# Reading a Nanobody Interface on a DUF5753 Domain, One Substitution at a Time

The target was a DUF5753 domain-containing protein from Streptosporangiaceae.

Target sequence: MSICAHRLACEEETRHQRLAMLRHALQQQGHPSTLVRHRHGRWSLKSGGQTVYCGGADGVYAYITQHGLILVPADDDNLAHAVQRLIDGHLR

Starting nanobody, numbered sequentially along the chain: QVQLQESGGGLVQAGGSLRLSCTASGRLSSIAVMGWFRQAPGKEREFVATVFLGFGFTDYADSVKGRFTISRDNAKNTVYLQMNSLKPEDTAVYYCAANEIDLRTAYDEYQYWGQGTQVTVSS

A model of the two together, with the target as the first chain:
């Protein structure tokens, strides 16, 4: 078992993976999106003029809009819901 | 339960500066984001700025970019809004707001709100 050298680095990699899951799901629906790496290893996902972050820790993660609104939980069960909200995301 | 308390509002001349503070108390471990909104008389409440507590990402309304800076002090559970180059159009009640990661959270609104602090910018 590989233990991350620093707990914060593990959490950032998990958040990165949750955004990558969302990007893959968006691509399967034909919607362009881009993962953007920021300083200190942090990530965001840009789609349709929206920016999405992944927040959370300790196995509880959520997709969060650029204005801080909780979109949906960031897990496999909620990927379709997240995609639909982003496709419709100009609603807010 | 999370409670938010703003402070630092007041009267200032155009071109001046103010720093607002928002101190959070209660169950804070699940708070993911804090932000500022404002409401001028006769207008709808509008977004001003956010900061993501785990990451330090920030976002701003276009009308305040370059003039306002949101920051935080995790040791004091406090978020600040530094407001520079203030204009009469910035006159409003400023509200601190927070969201936590909770699967029951309403997706379209911030869950917790402060009482507001008045900022008045005179000509």
């Amino acid at each position: 078992m590989s233990i991350c050298a620093h707990r914060l680095a593990c959490e950032e990699e998990t958040r990165h993976q949750r955004l990558a899951m969302l990007r893959h799901a968006l691509q399967q629906q034909g919607h362009p999106s881009t993962l953007v790496r920021h300083r200190h290893g942090r990530w965001s996902l840009k789609s349709g003029g929206q920016t999405v972050y992944c927040g959370g820790a300790d196995g509880v993660y959520a997709y969060i809009t650029q204005h801080g609104l909780i979109l949906v939980p960031a897990d496999d069960d909620n990927l379709a819901h997240a995609v639909q909200r982003l496709i419709d995301g100009h609603l807010r | 339960q999370v409670q938010l308390q703003e402070s630092g509002g007041g009267l200032v001349q155009a071109g001046g500066s103010l720093r607002l503070s928002c101190t959070a108390s209660g169950r804070l471990s699940s708070i993911a984001v804090m932000g500022w909104f404002r409401q001028a008389p006769g207008k709808e409440r509008e977004f001003v700025a956010t900061v993501f507590l785990g990451f330090g990402f920030t976002d701003y309304a276009d009308s305040v970019k370059g003039r306002f800076t949101i920051s935080r002090d995790n040791a004091k559970n406090t978020v600040y809004l530094q407001m520079n180059s203030l204009k009469p159009e910035d006159t409003a009640v400023y509200y601190c707001a927070a969201n936590e990661i909770d699967l029951r959270t309403a997706y379209d609104e911030y869950q917790y709100w402060g009482q507001g602090t008045q900022v008045t910018v005179s000509s």

Every structure and every binding outcome described here was computed; nothing was measured.

## 1. T50I with I101L

The first variant changed two binder residues at once. T50, in CDR2, used its side chain to hydrogen-bond the backbone of target residue Q66 and also packed against target H67. I101, in CDR3, packed against target G55.

The binder bearing T50I and I101L was predicted to stick to the target worse than the incumbent, the running best, which here was still the starting design. The model gave no trustworthy placement for either new side chain. Isoleucine cannot make the side-chain hydrogen bond that T50 made, which may have contributed, but the pair was never separated. The starting design remained the incumbent.

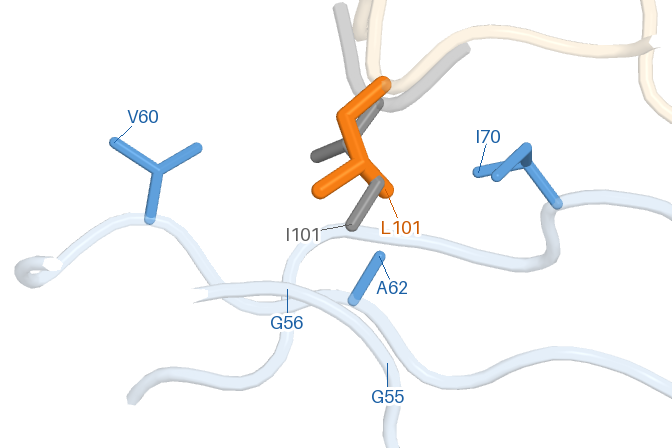
Close-up of I101L, with the old side chain in gray, the new one in orange and target residues G55, G56, V60, A62 and I70 in blue. These views use one predicted model apiece and draw its polar contacts as dashes; the discussion ignores those that don't recur across predictions.

## 2. F55S

F55, in CDR2, packed against target R15, R42 and G55, and its backbone hydrogen-bonded to R42. The substitution put a small, polar serine there.

What happened to predicted binding with F55S was that it went down, by a large margin. No reliable contacts could be read for S55. The likely reason is lost bulk: serine has far less hydrophobic surface to lay against the target. The incumbent was unchanged.

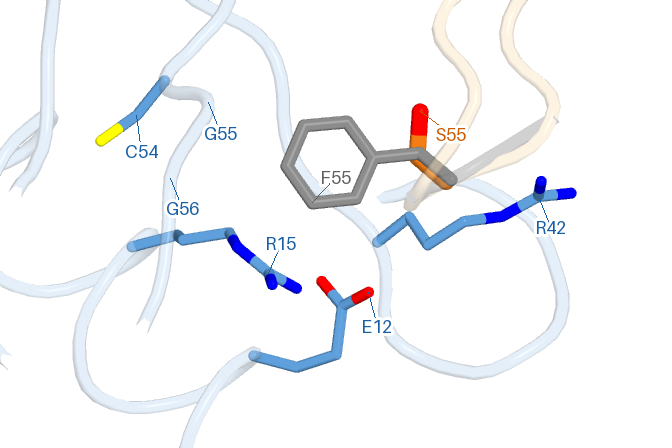
Close-up of F55S, with the variant laid onto the earlier design's pose, beside target residues E12, R15, R42, C54, G55 and G56.

## 3. F55Y with E109I

This variant returned to F55, with the contacts just described, and replaced it with tyrosine. It also changed E109, a CDR3 residue that made only marginal contact with target L69, to isoleucine.

Predicted binding by the F55Y and E109I variant surpassed that of the incumbent. Y55 kept only its packing against R42, and I109 still just grazed L69. Elsewhere, I101 gained packing against target G56 and V60, and the backbone of D108 hydrogen-bonded to the backbone of target I70. L103 lost its packing against P73, and Y107 its packing against L71. Replacing a charged side chain with a hydrophobic one near L69 may have helped, but the pair cannot be split. Both substitutions were carried forward.

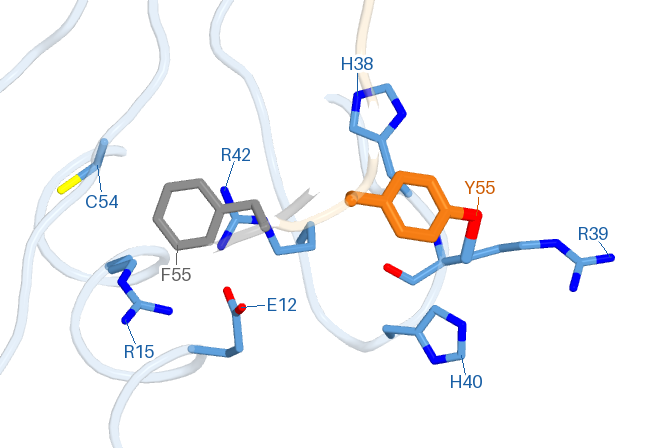
Close-up of F55Y beside target residues E12, R15, H38, R39, H40, R42 and C54.

## 4. Y110P

Y110, in CDR3, packed against target H67, G68 and L69, and its side chain hydrogen-bonded to the backbone of H67. Proline took its place.

The binder bearing Y110P was predicted to underperform the incumbent by a wide margin. P110 had no placement worth interpreting. Proline has neither an aromatic ring nor a side-chain group able to hydrogen-bond, so it probably could not replace what Y110 supplied. The incumbent stood.

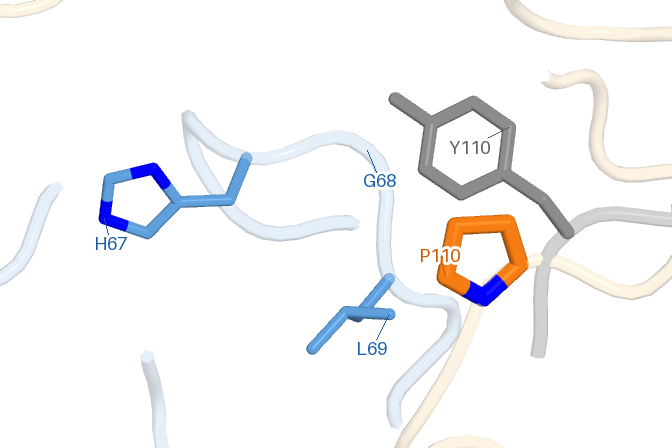
Close-up of Y110P beside target residues H67, G68 and L69.

## 5. F52H

F52, in CDR2, packed against target Y53, I64 and Q66. Histidine kept an aromatic ring but made it smaller and more polar.

The F52H variant should bind the target far less tightly than the incumbent, according to the prediction. The new contacts could not be resolved with confidence. A plausible inference is that this mostly hydrophobic patch favored phenylalanine's larger, nonpolar ring. The substitution was dropped.

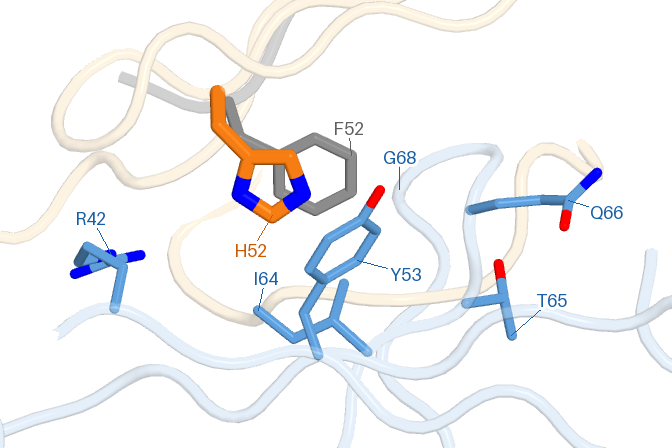
Close-up of F52H, with the variant laid onto the earlier design's pose, beside target residues R42, Y53, I64, T65, Q66 and G68.

## 6. Y55L

Y55, brought in by the third variant, packed against target R42. Leucine removed both the ring and the hydroxyl while staying hydrophobic.

The binder bearing Y55L was predicted to stick to the target better than the incumbent. L55 packed against target R15 and Y53, and its backbone hydrogen-bonded to R42. Nearby, F52 gained packing against G68, and D59 gained a hydrogen bond to Y53. A compact hydrophobic side chain seemed to suit this position. The incumbent now carried L55 and I109.

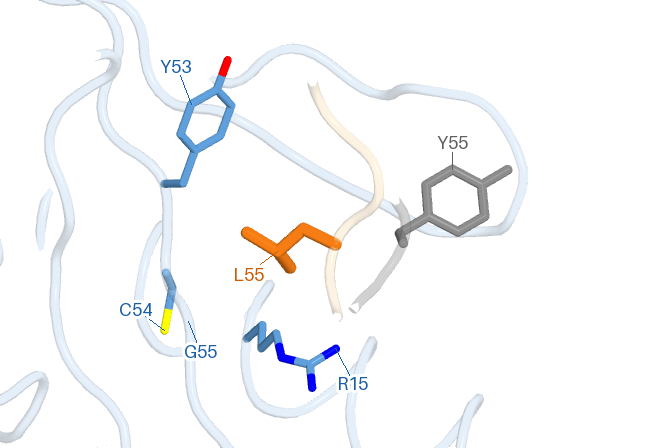
Close-up of Y55L, with the old binder laid onto the new pose, beside target residues R15, Y53, C54 and G55.

## 7. D59R with N99Y

D59, in CDR2, hydrogen-bonded to target Y53 and packed against Q66. N99, in CDR3, used its side chain to hydrogen-bond the backbone of target G68 and packed against I70. The variant made the first residue arginine and the second tyrosine.

What happened to predicted binding with D59R and N99Y was that it went down. The binder also settled into a different pose. There, R59 packed against target V60 and formed a salt bridge with D75, while Y99 packed against G56 and A57 and hydrogen-bonded to the backbone of A57. These new contacts apparently did not repay the old ones, though the share owed to each substitution is unknown. Neither was kept.

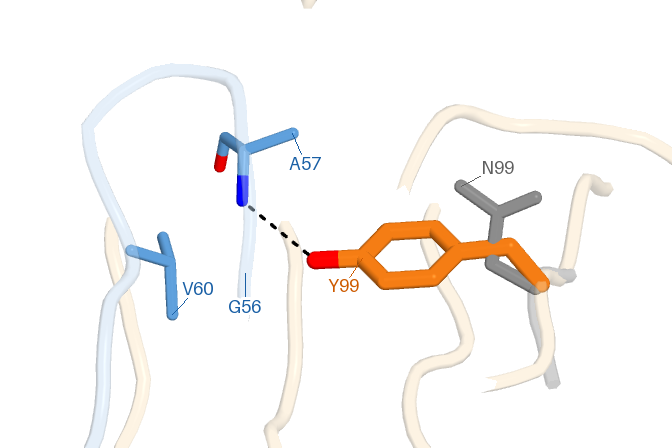
Close-up of N99Y, with the old binder laid onto the new pose, beside target residues G56, A57 and V60.

## 8. I109N

I109, gained in the third variant, made only slight contact with target L69. Asparagine is similar in size but polar.

Predicted binding by the I109N variant trailed far behind that of the incumbent. N109 touched L69 as lightly as before, but L55 no longer packed against Y53, nor Y110 against H67. Polarity near hydrophobic L69 may have been unfavorable, although so slight a contact does not fully explain so large a drop. I109 stayed.

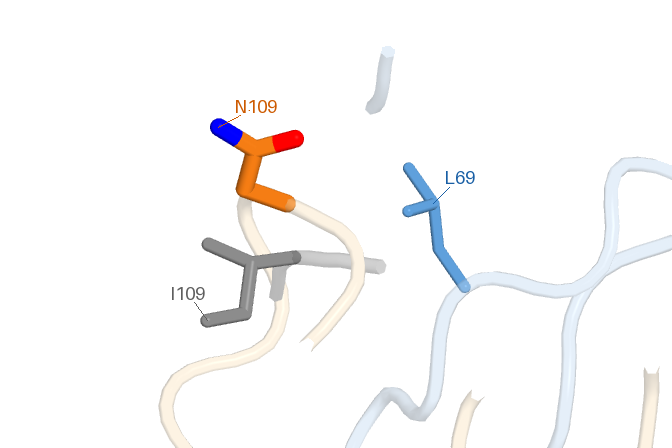
Close-up of I109N beside target residue L69.

## 9. Y107F

Y107, in CDR3, packed against target I70, L71, V72 and P73. Phenylalanine preserved the ring and removed only the hydroxyl.

The binder bearing Y107F was predicted to underperform the incumbent by a wide margin. F107 had no dependable placement. Since the two side chains differ only by that hydroxyl, it probably mattered, yet Y107 showed no side-chain hydrogen bond to the target that would explain why. Y107 was retained.

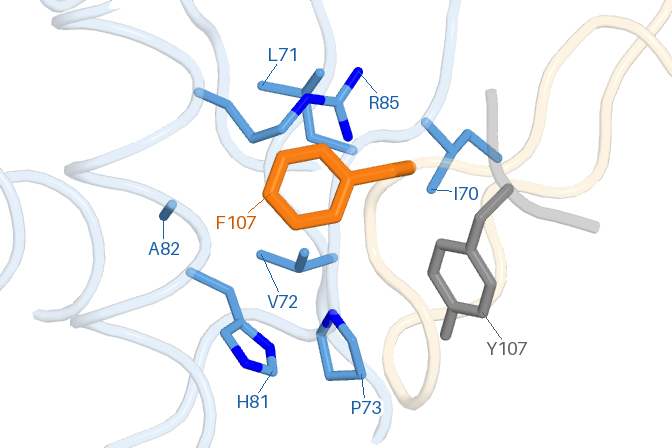
Close-up of Y107F, with the variant laid onto the earlier design's pose, beside target residues I70, L71, V72, P73, H81, A82 and R85.

## 10. V33I

V33, in CDR1, packed against target G68. Isoleucine added a single carbon to this hydrophobic side chain.

The V33I variant should bind the target less tightly than the incumbent, the prediction said. I33 actually touched more of the target, packing against I64, G68 and I70. However, T50 lost its hydrogen bond to the backbone of Q66, and D59 lost its bond to Y53. The extra bulk may have cost more in neighboring contacts than it earned. V33 stayed.

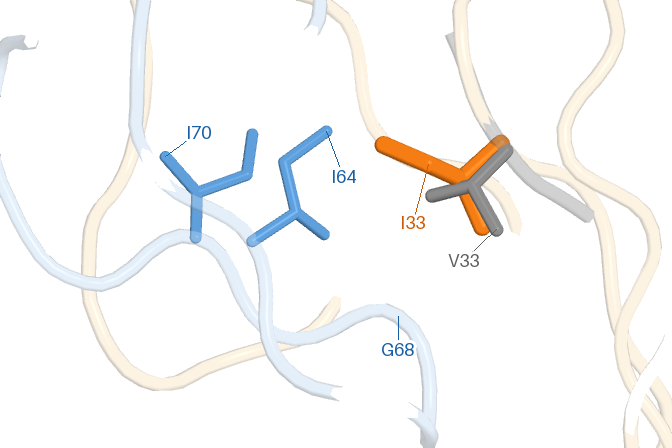
Close-up of V33I beside target residues I64, G68 and I70.

## 11. F57L

F57, in CDR2, packed against target H38, R42 and Y53. The substitution exchanged its ring for leucine's smaller, branched side chain.

The binder bearing F57L was predicted to stick to the target better than the incumbent. L57 packed against the same three residues. Around it, the backbone of G54 gained a hydrogen bond to R42, and L55 gained packing against R42. The smaller side chain may have let its neighbors engage R42 more fully. The incumbent now carried L55, L57 and I109.

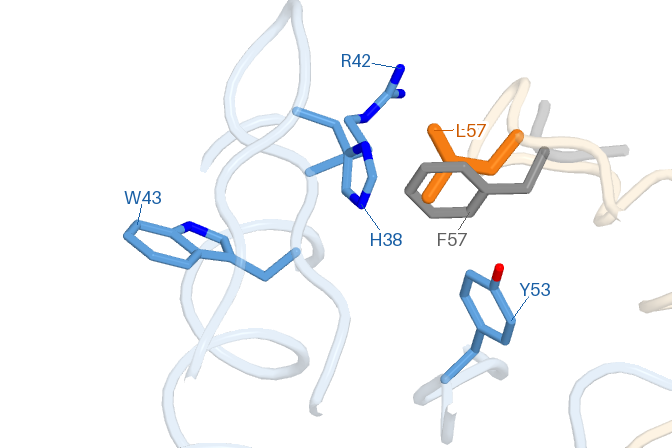
Close-up of F57L beside target residues H38, R42, W43 and Y53.

## 12. D59S

D59 still hydrogen-bonded to target Y53 and packed against Q66. Serine was smaller and uncharged, though still able to hydrogen-bond.

What happened to predicted binding with D59S was that it went down, and steeply. The pose changed, with S59 hydrogen-bonding to the backbone of target D58 and packing against target G59. Serine's shorter, neutral side chain probably could not do the work of the aspartate. D59 was kept.

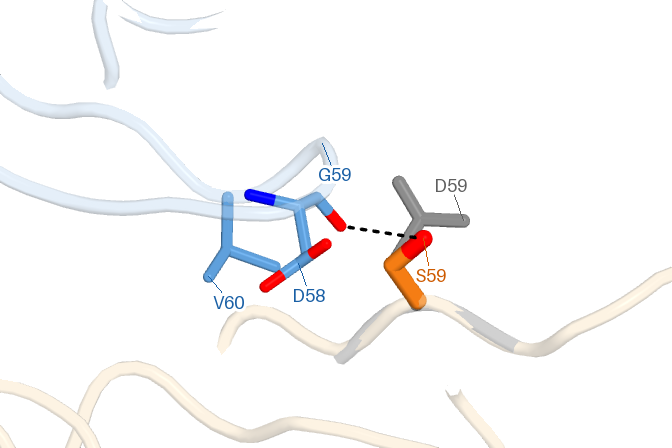
Close-up of D59S, with the old binder laid onto the new pose, beside target residues D58, G59 and V60.

## 13. L55D with Y107Q

L55 packed against target R42 and Y53, with its backbone hydrogen-bonded to R42. Y107 packed against I70, L71, V72 and P73. Aspartate and glutamine replaced them.

Predicted binding by the L55D and Y107Q variant trailed far behind that of the incumbent. Neither new residue could be placed with confidence. Both substitutions gave up hydrophobic surface for polarity, a likely liability, but their effects cannot be separated. The incumbent held.

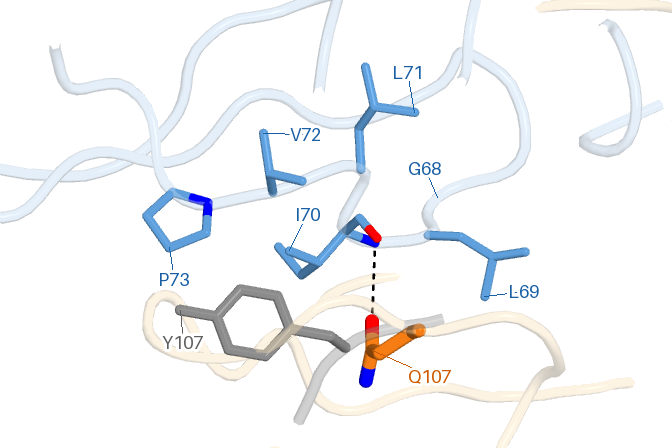
Close-up of Y107Q beside target residues G68, L69, I70, L71, V72 and P73.

## 14. L55F with N99P

This variant put phenylalanine back at position 55, in place of L55 and its contacts with R42 and Y53. It also replaced N99, which hydrogen-bonded through its side chain to the backbone of G68 and packed against I70, with proline.

The binder bearing L55F and N99P was predicted to underperform the incumbent by a wide margin. The contacts of F55 and P99 remained unresolved. Proline could not supply N99's side-chain hydrogen bond, which may account for part of the loss. Neither substitution was adopted.

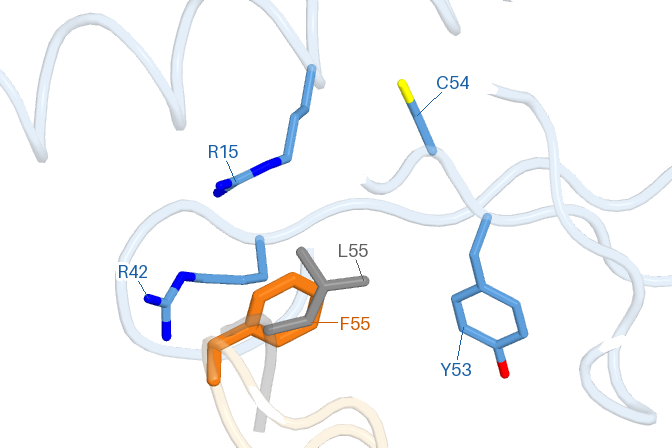
Close-up of L55F, with the variant laid onto the earlier design's pose, beside target residues R15, R42, Y53 and C54.

## 15. D102I

D102, in CDR3, made only a glancing contact with target V60. Isoleucine replaced its negative charge with a hydrophobic side chain.

The D102I variant should bind the target far less tightly than the incumbent, by prediction. I102 held no lasting contact with the target. Its neighbor I101 lost packing against V60 and I70, and T105 lost its packing against I70. The damage thus appeared in surrounding residues, and the contacts do not show why. D102 stayed.

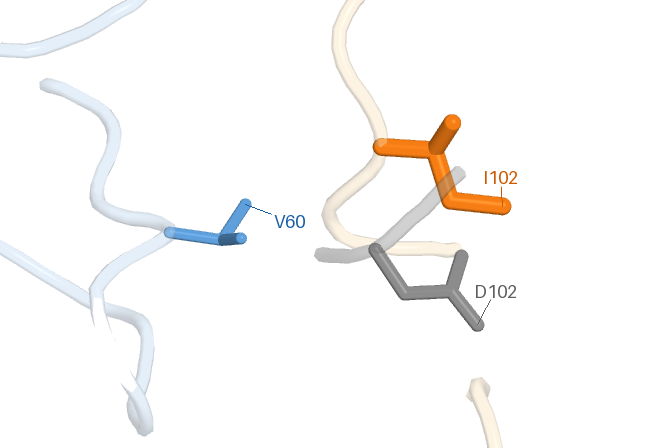
Close-up of D102I beside target residue V60.

## 16. L57F with Y107Q

L57 packed against target H38, R42 and Y53, and Y107 against I70, L71, V72 and P73. The variant restored phenylalanine at 57 and placed glutamine at 107.

The binder bearing L57F and Y107Q was predicted to stick to the target far worse than the incumbent. Neither replacement had a clear placement. Loss of the aromatic ring at 107 is a plausible contributor, but this pair does not isolate it. L57 and Y107 remained.

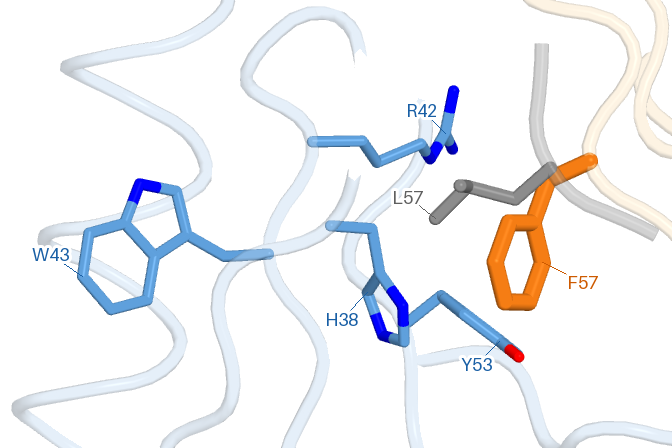
Close-up of L57F beside target residues H38, R42, W43 and Y53.

## 17. F52L

F52 packed against target Y53, I64 and Q66. Leucine stayed hydrophobic but lacked the ring.

What happened to predicted binding with F52L was that it went down by a large margin. L52's contacts could not be established. Alongside F52H, this suggests that the position favored a side chain both aromatic and nonpolar. F52 was kept.

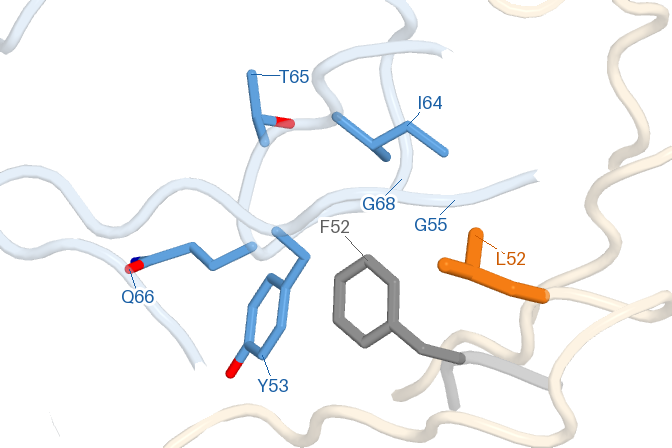
Close-up of F52L beside target residues Y53, G55, I64, T65, Q66 and G68.

## The final design

The best design was the variant from the eleventh trial, carrying F55L, F57L and E109I relative to the start. It was predicted to bind far better than the starting nanobody, with moderate confidence in its modelled interface.

Final sequence: QVQLQESGGGLVQAGGSLRLSCTASGRLSSIAVMGWFRQAPGKEREFVATVFLGLGLTDYADSVKGRFTISRDNAKNTVYLQMNSLKPEDTAVYYCAANEIDLRTAYDIYQYWGQGTQVTVSS

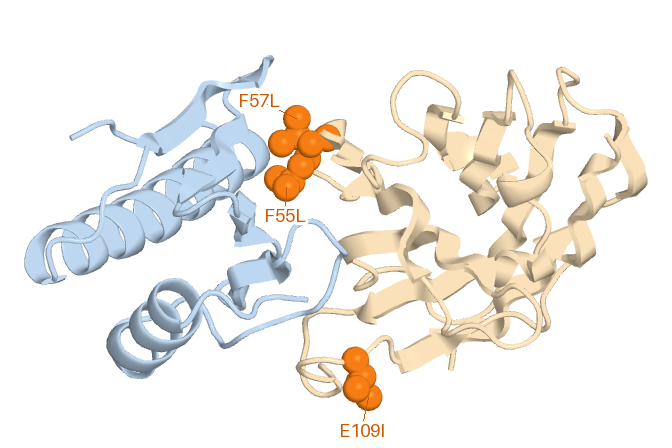
The whole final complex, with the target in pale blue, the binder in pale orange and the side chains that differ from the start as orange spheres.

## What this target wants from a binder

In CDR2, the predictions favored leucine at 55 and 57, where it met target R42 and Y53. Serine at 55 was strongly disfavored. Aspartate at 55 and a return to phenylalanine at either position also fared badly, but only alongside other substitutions. Position 52 called for phenylalanine against Y53, I64 and Q66; neither histidine nor leucine sufficed. Position 59 favored aspartate, which hydrogen-bonded to Y53, and serine was a poor substitute.

In CDR3, the predictions favored tyrosine at 107, packed along I70 to P73, and even losing its hydroxyl was costly. Tyrosine at 110 paired ring packing with a hydrogen bond to the backbone of H67, and proline was a poor replacement. At 109, isoleucine was preferred to asparagine; its advantage over glutamate was seen only together with F55Y. Aspartate at 102 was worth keeping despite its faint contact. N99 is also best left alone, although both of its replacements were tested in pairs.

In CDR1, valine at 33 was favored over the larger isoleucine: more contact at one residue did not mean better predicted binding overall. T50 and I101 are sensible to preserve, but they were changed only together, so their separate importance remains open.